# Editing a minibinder against a nucleotidyltransferase domain-containing protein

The binder covers a mixed surface on its target, a nucleotidyltransferase domain-containing protein from a Deltaproteobacteria bacterium. Aromatic and aliphatic side chains from helices and strands lie exposed there, bordered by acidic and basic residues.

Target sequence: MRKVNHKISMDSRIKKILRSLRKYNPEKVILFGSHAKRSYDKYSDIDLIIIKKTRKRFLNRIKEVLEIIKPDYPIDILVYTPEEFQRMISKRNPFIEFVIKEGKLIYEKSRIRIKTLV

Starting binder, a helical minibinder of 74 residues: MSKEFKARLIRKLLAQVFGYFPDMDEEEILSLFSKFDDEDEFIELVEENGFDVSKKDKKEIAKLAEDIKEVLNQ

Every structure and every change in binding described here is a computational prediction, unconfirmed by measurement.

The binder approaches mainly with helices 1 and 4. Helix 1 runs past target D76, L78, Y80 and F95, while helix 4 meets target R57, F58 and L59. All edits are to the binder, and each mutant is compared with the working design, the best one so far.

## K58E and E70D

Predicted binding is weaker. Position 58 has no steady target contact with either side chain. The shorter D70 keeps the salt bridge to target R57 but no longer rests against target L59. That is the only visible loss, and it does not establish which edit is responsible.

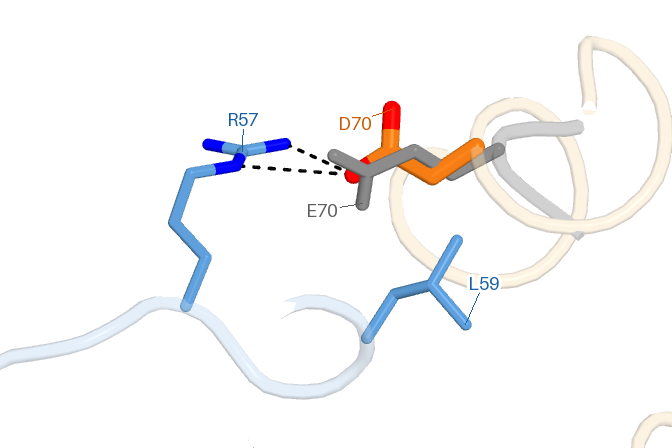
E70D beside target R57 and L59, with the old side chain in gray, the new one in orange and target residues in blue. In every panel, a dashed line is a polar contact in that particular model; some don't hold up in repeat predictions, and the text doesn't count them.

## G19L, D67W and E70K

Predicted affinity falls sharply, and the model cannot place the binder reliably. Previously, G19 grazed target P94 and F95, D67 lay against target F58, and E70 paired with target R57. Added bulk could crowd the first two sites, and lysine could repel the arginine.

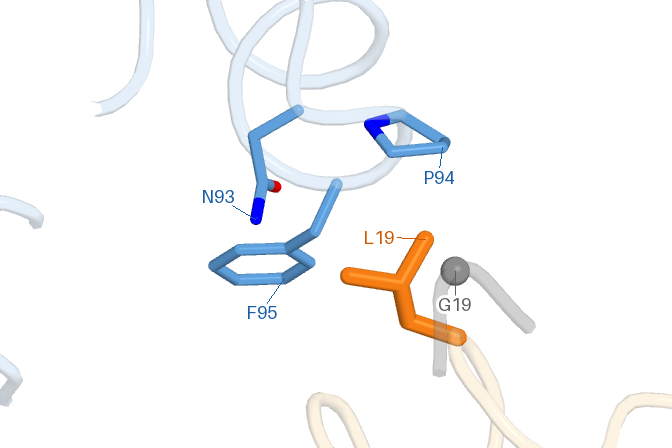
G19L, overlaid on the earlier pose, near target N93, P94 and F95.

## Q16E and E66K

The predicted effect is negative. E16 still touches target Y80 but loses the hydrogen bond to it, and trades contact with target F95 for M88. K66 replaces a salt bridge to target R57 with a nearby like charge, a plausible cost even though binder D67 takes over the pairing.

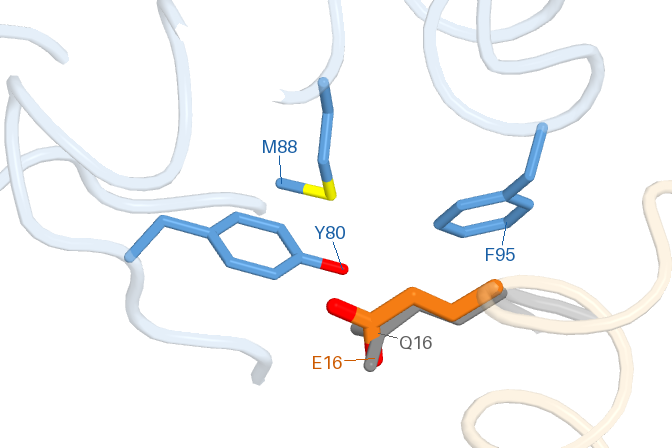
Q16E with target Y80, M88 and F95.

## L9D and Q74Y

This mutant is expected to be a much weaker binder and has no dependable pose. L9 sat against target I62, where a carboxylate would probably be costly to bury. Tyrosine may also disturb the contacts Q74 made with target L59 and K63.

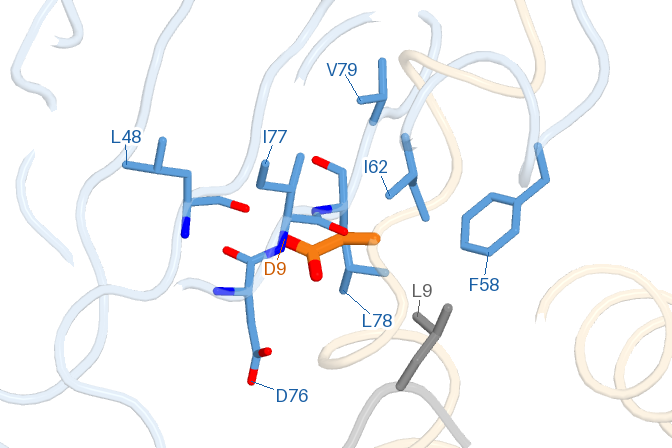
L9D, superimposed on the earlier pose, near target F58, I62 and L78.

## R8K and D67Y

Predicted binding is far weaker, with no trustworthy placement. R8 formed a salt bridge with target D76, and lysine keeps the charge but lacks arginine's broad hydrogen-bonding group. D67Y, like D67W, puts a large ring beside target F58, suggesting limited room there.

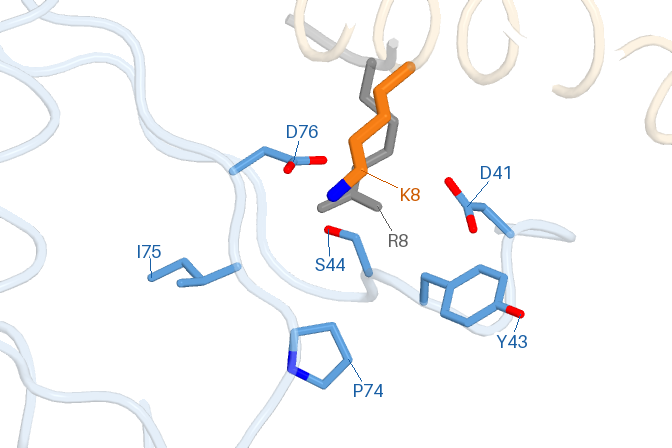
R8K near target S44 and D76.

## M1R, F5N and R11E

The predicted effect is strongly negative, and the pose becomes uncertain. M1 touched target L59 and K63, while F5 covered target I62 and L66, so both edits put polar groups on largely nonpolar surface. R11E also brings an acid near target D41. Any of these could contribute.

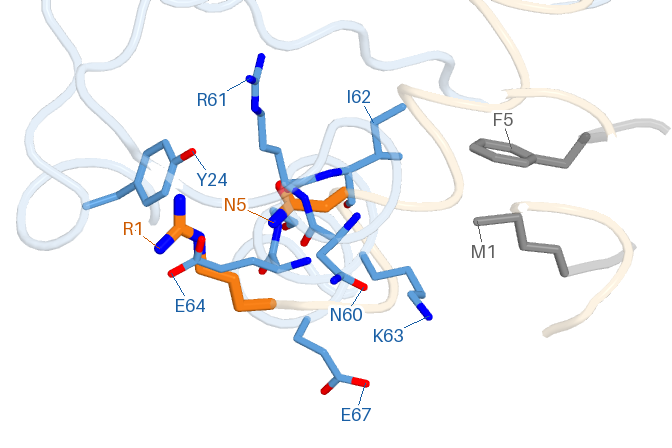
F5N and M1R, overlaid on the earlier pose, near target I62 and K63.

## K12F and Q74N

Predicted affinity falls. K12 formed salt bridges with target D47 and D76, whereas F12 lies among target F58, L78, Y80 and F95, with the binder in a different pose. N74 loses its hold on target L59 and K63. The new nonpolar contacts apparently do not repay these losses.

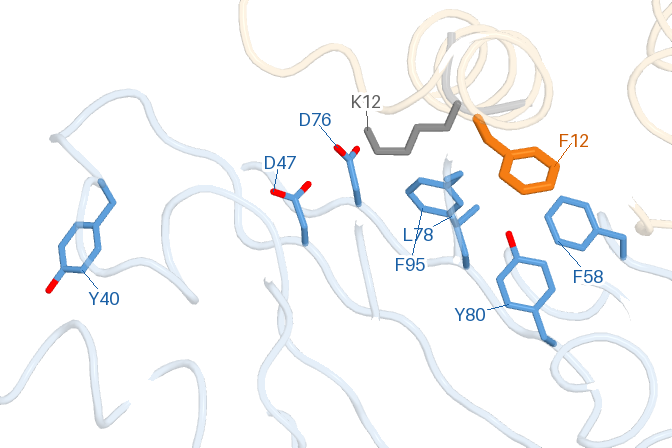
K12F among target D47, F58, D76, L78, Y80 and F95.

## V17N, E66L and E70D

Predicted binding is about unchanged. N17 just brushes target N93. L66 replaces a salt bridge to target R57 with side-chain packing, while D70 keeps its own bridge to that arginine. Elsewhere, binder A15 and E60 gain contacts as F5 and L9 leave target I62, so gains and losses may cancel. The starting sequence remains the working design.

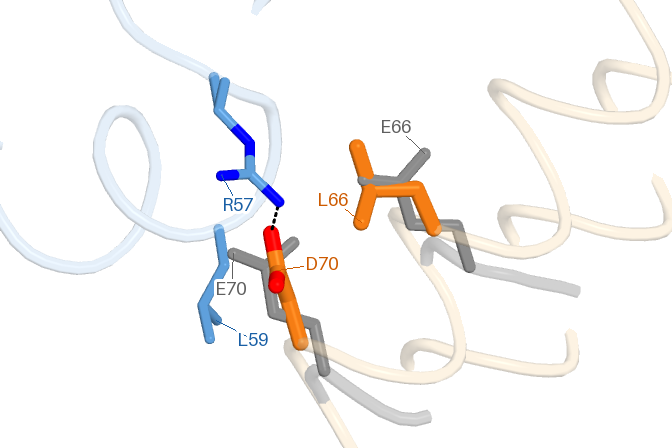
E70D and E66L beside target R57 and L59.

## K12Y, D23K and K58E

Predicted binding is much stronger. Y12 gives up lysine's salt bridges but lays its ring against target F32, L78 and F95 and hydrogen-bonds to target D76. Nearby, binder A15 and G19 gain backbone hydrogen bonds with target N93 and F95, respectively.

Positions 23 and 58 make no steady target contact, so tyrosine is the likeliest cause, although it is not tested alone. Its ring suits the nonpolar patch, and its hydroxyl offers the neighboring acid a partner that phenylalanine cannot. All three edits enter the working design.

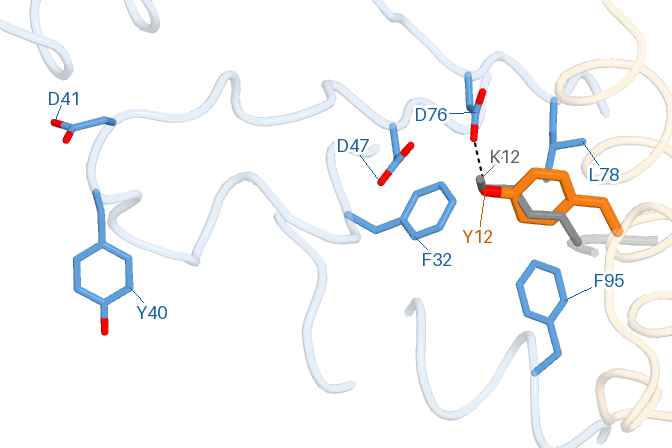
K12Y with target F32, D47, D76, L78 and F95.

## Y12D, A15V and E66P

Predicted affinity drops steeply, leaving no reliable pose. D12 removes the ring and brings negative charge toward target D76. Valine may crowd the spot where A15 met target N93 and F95. Proline removes the salt bridge to target R57 and could distort helix 4.

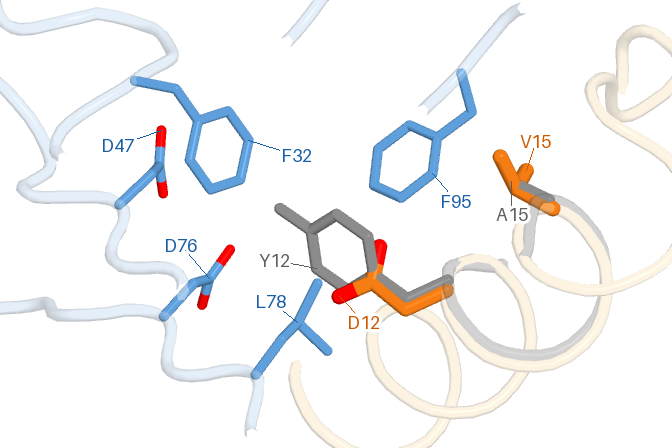
Y12D and A15V, superimposed on the earlier pose, near target D76, L78 and F95.

## L13H, E60P and Q74D

A much weaker binder is expected, and its position is unresolved. L13 lay against target F58, which may suit polar histidine less well. E60 scarcely touched target K91, so proline more likely acts by disrupting the helix. D74 replaces the glutamine that reached target L59 and K63.

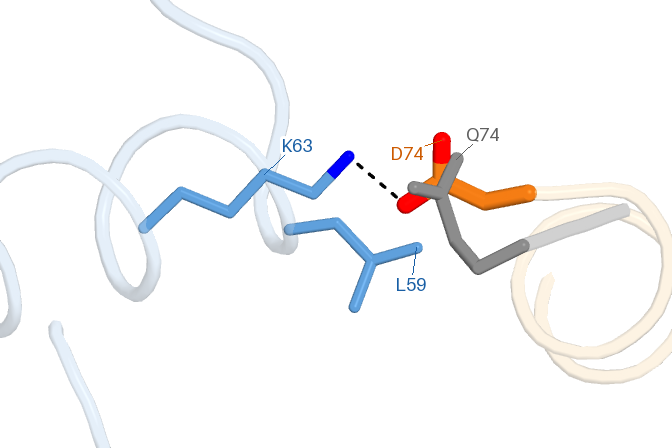
Q74D beside target L59 and K63.

## E66L and E70D

Predicted affinity rises. L66 rests against target R57 without a salt bridge, and D70 keeps its bridge while releasing target L59. Arginine has a hydrocarbon stem and a charged tip, so a leucine and an acid can plausibly share it.

Binder K63 gains a salt bridge to target E84, though it also nears target R61. Binder Q16 reaches target M88 but loses its hydrogen bond to target Y80. The same pair gave no predicted gain alongside V17N in the starting sequence, so context appears to matter. Both edits are carried forward.

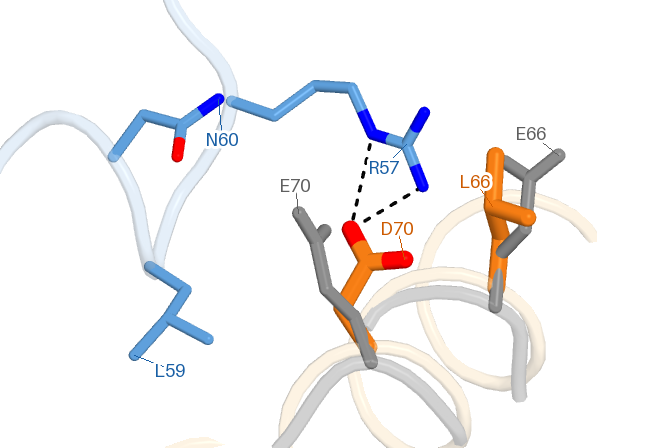
E70D and E66L near target R57, L59 and N60.

## Q16S, E26D and D67N

The predicted effect is roughly neutral. S16 lets go of target M88 but keeps contact with target Y80 and the backbone hydrogen bond to target N93. N67 lies against target F58 as aspartate did, suggesting that its charge is dispensable. Position 26 stays clear of the target. These edits are not kept.

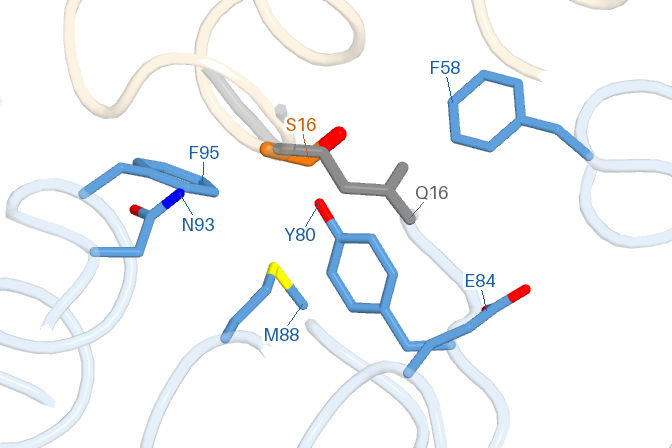
Q16S near target Y80, M88 and N93.

## Q16F, L66D and V71M

Predicted binding weakens. F16 adds contacts with target I49, L78, F95 and I96, D66 forms a salt bridge with target R57, and M71 settles against target F58 and L59. However, binder A15 loses its hydrogen bond to target N93, and L9 and D67 leave target F58. The larger side chains may shift the binder, so added contacts need not mean a better fit.

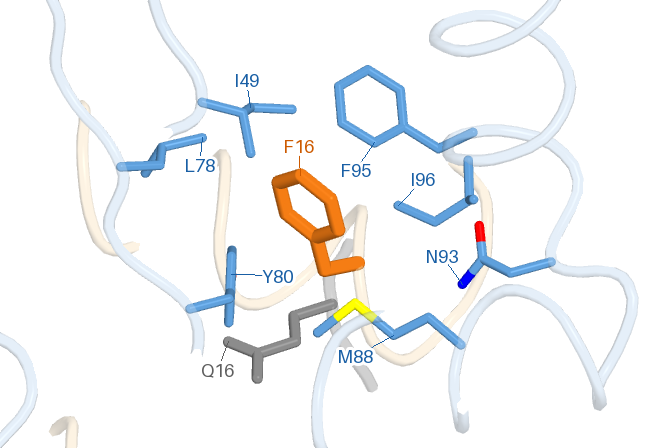
Q16F among target I49, L78, Y80, M88, F95 and I96.

## A15H, E60D and D70E

The predicted effect is negative and large. D60 and E70 preserve the salt bridges to target R87 and R57, respectively. H15 still touches target F95, but the backbone hydrogen bonds from binder positions 15 and 19 disappear, as does the bridge from binder K63 to target E84. Histidine may be too large for a close approach.

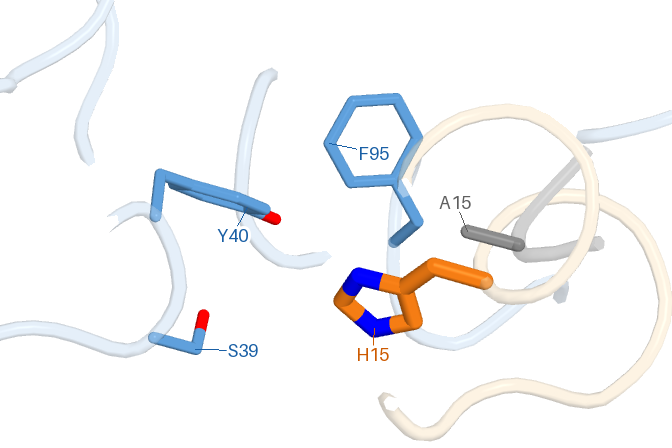
A15H near target S39, Y40 and F95.

## E4F, R8Y and Y12P

Predicted affinity falls heavily, and no convincing pose emerges. E4 had no steady contact, but R8 and Y12 both engaged target D76. The mutant removes that salt bridge and the ring against target L78 and F95, and proline probably disrupts helix 1.

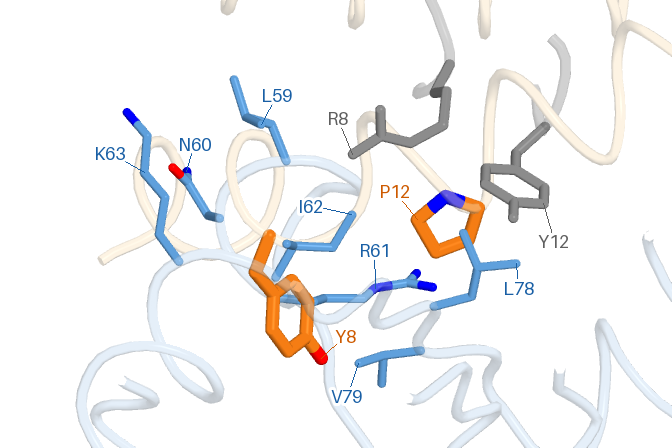
Y12P and R8Y, overlaid on the earlier pose, near target I62, L78 and V79.

## E4V and G19L

This mutant is expected to be a far weaker binder and cannot be placed with confidence. E4 lay outside the interface, whereas G19 made a backbone-to-backbone hydrogen bond with target F95. Both mutants containing G19L lose their pose, which suggests that this loop needs glycine's small size or flexibility.

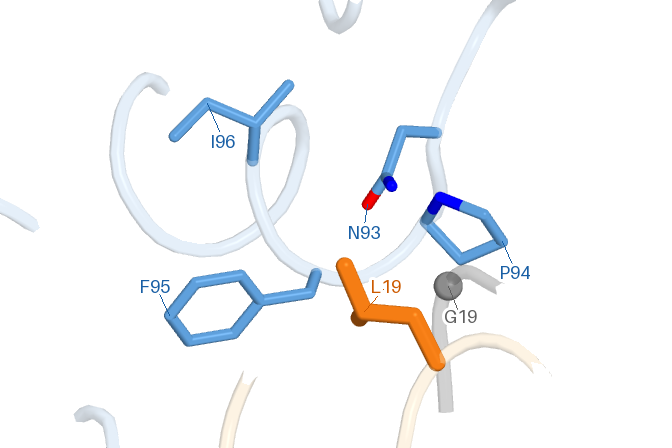
G19L, superimposed on the earlier pose, near target N93, P94, F95 and I96.

## E60I, K63E and D67Y

Predicted binding is much weaker, again without a secure pose. I60 cannot keep the salt bridge to target R87, and binder E63 would face target E84 with a like charge. Once more, an aromatic ring at position 67 accompanies a large predicted loss, though it is never tested alone.

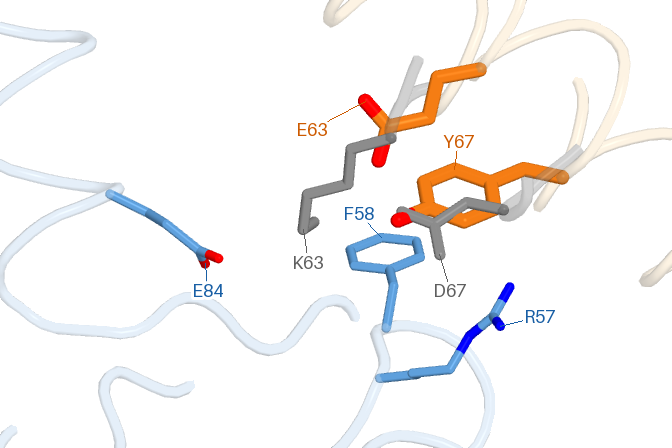
D67Y and K63E near target R57, F58 and E84.

## What this target wants from a binder

The best design carries K12Y, D23K, K58E, E66L and E70D. Its modelled interface is confident, and its predicted binding is much stronger than that of the start.

Final sequence: MSKEFKARLIRYLLAQVFGYFPKMDEEEILSLFSKFDDEDEFIELVEENGFDVSKKDEKEIAKLALDIKDVLNQ

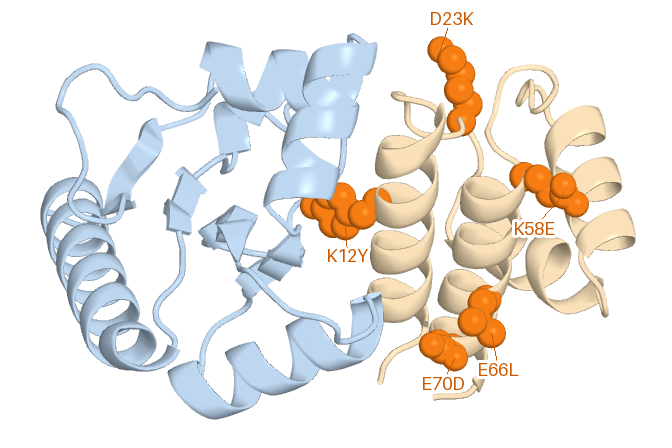
The final complex, with the target in pale blue, the binder in pale orange and side chains that differ from the start as orange spheres.

On helix 1, the predictions favor tyrosine at position 12, with its ring against target L78 and F95 and its hydroxyl toward target D76, which binder R8 also engages. Leucines at 9 and 13 cover target F58. Small residues at 15 and 19 appear to let the backbone meet target N93 and F95, and glutamine or serine fits at 16.

On helix 4, they favor leucine at 66 and aspartate at 70 around target R57, and a compact residue at 67. Binder E60 and K63 complement target R87 and E84, while binder Q74 holds target L59 and K63.

Most edits come in groups, so individual preferences remain inferences. The predictions weigh against bulk at 15, 19 and 67, proline within the helices, polar replacements at nonpolar contacts, and charge reversals that break salt bridges.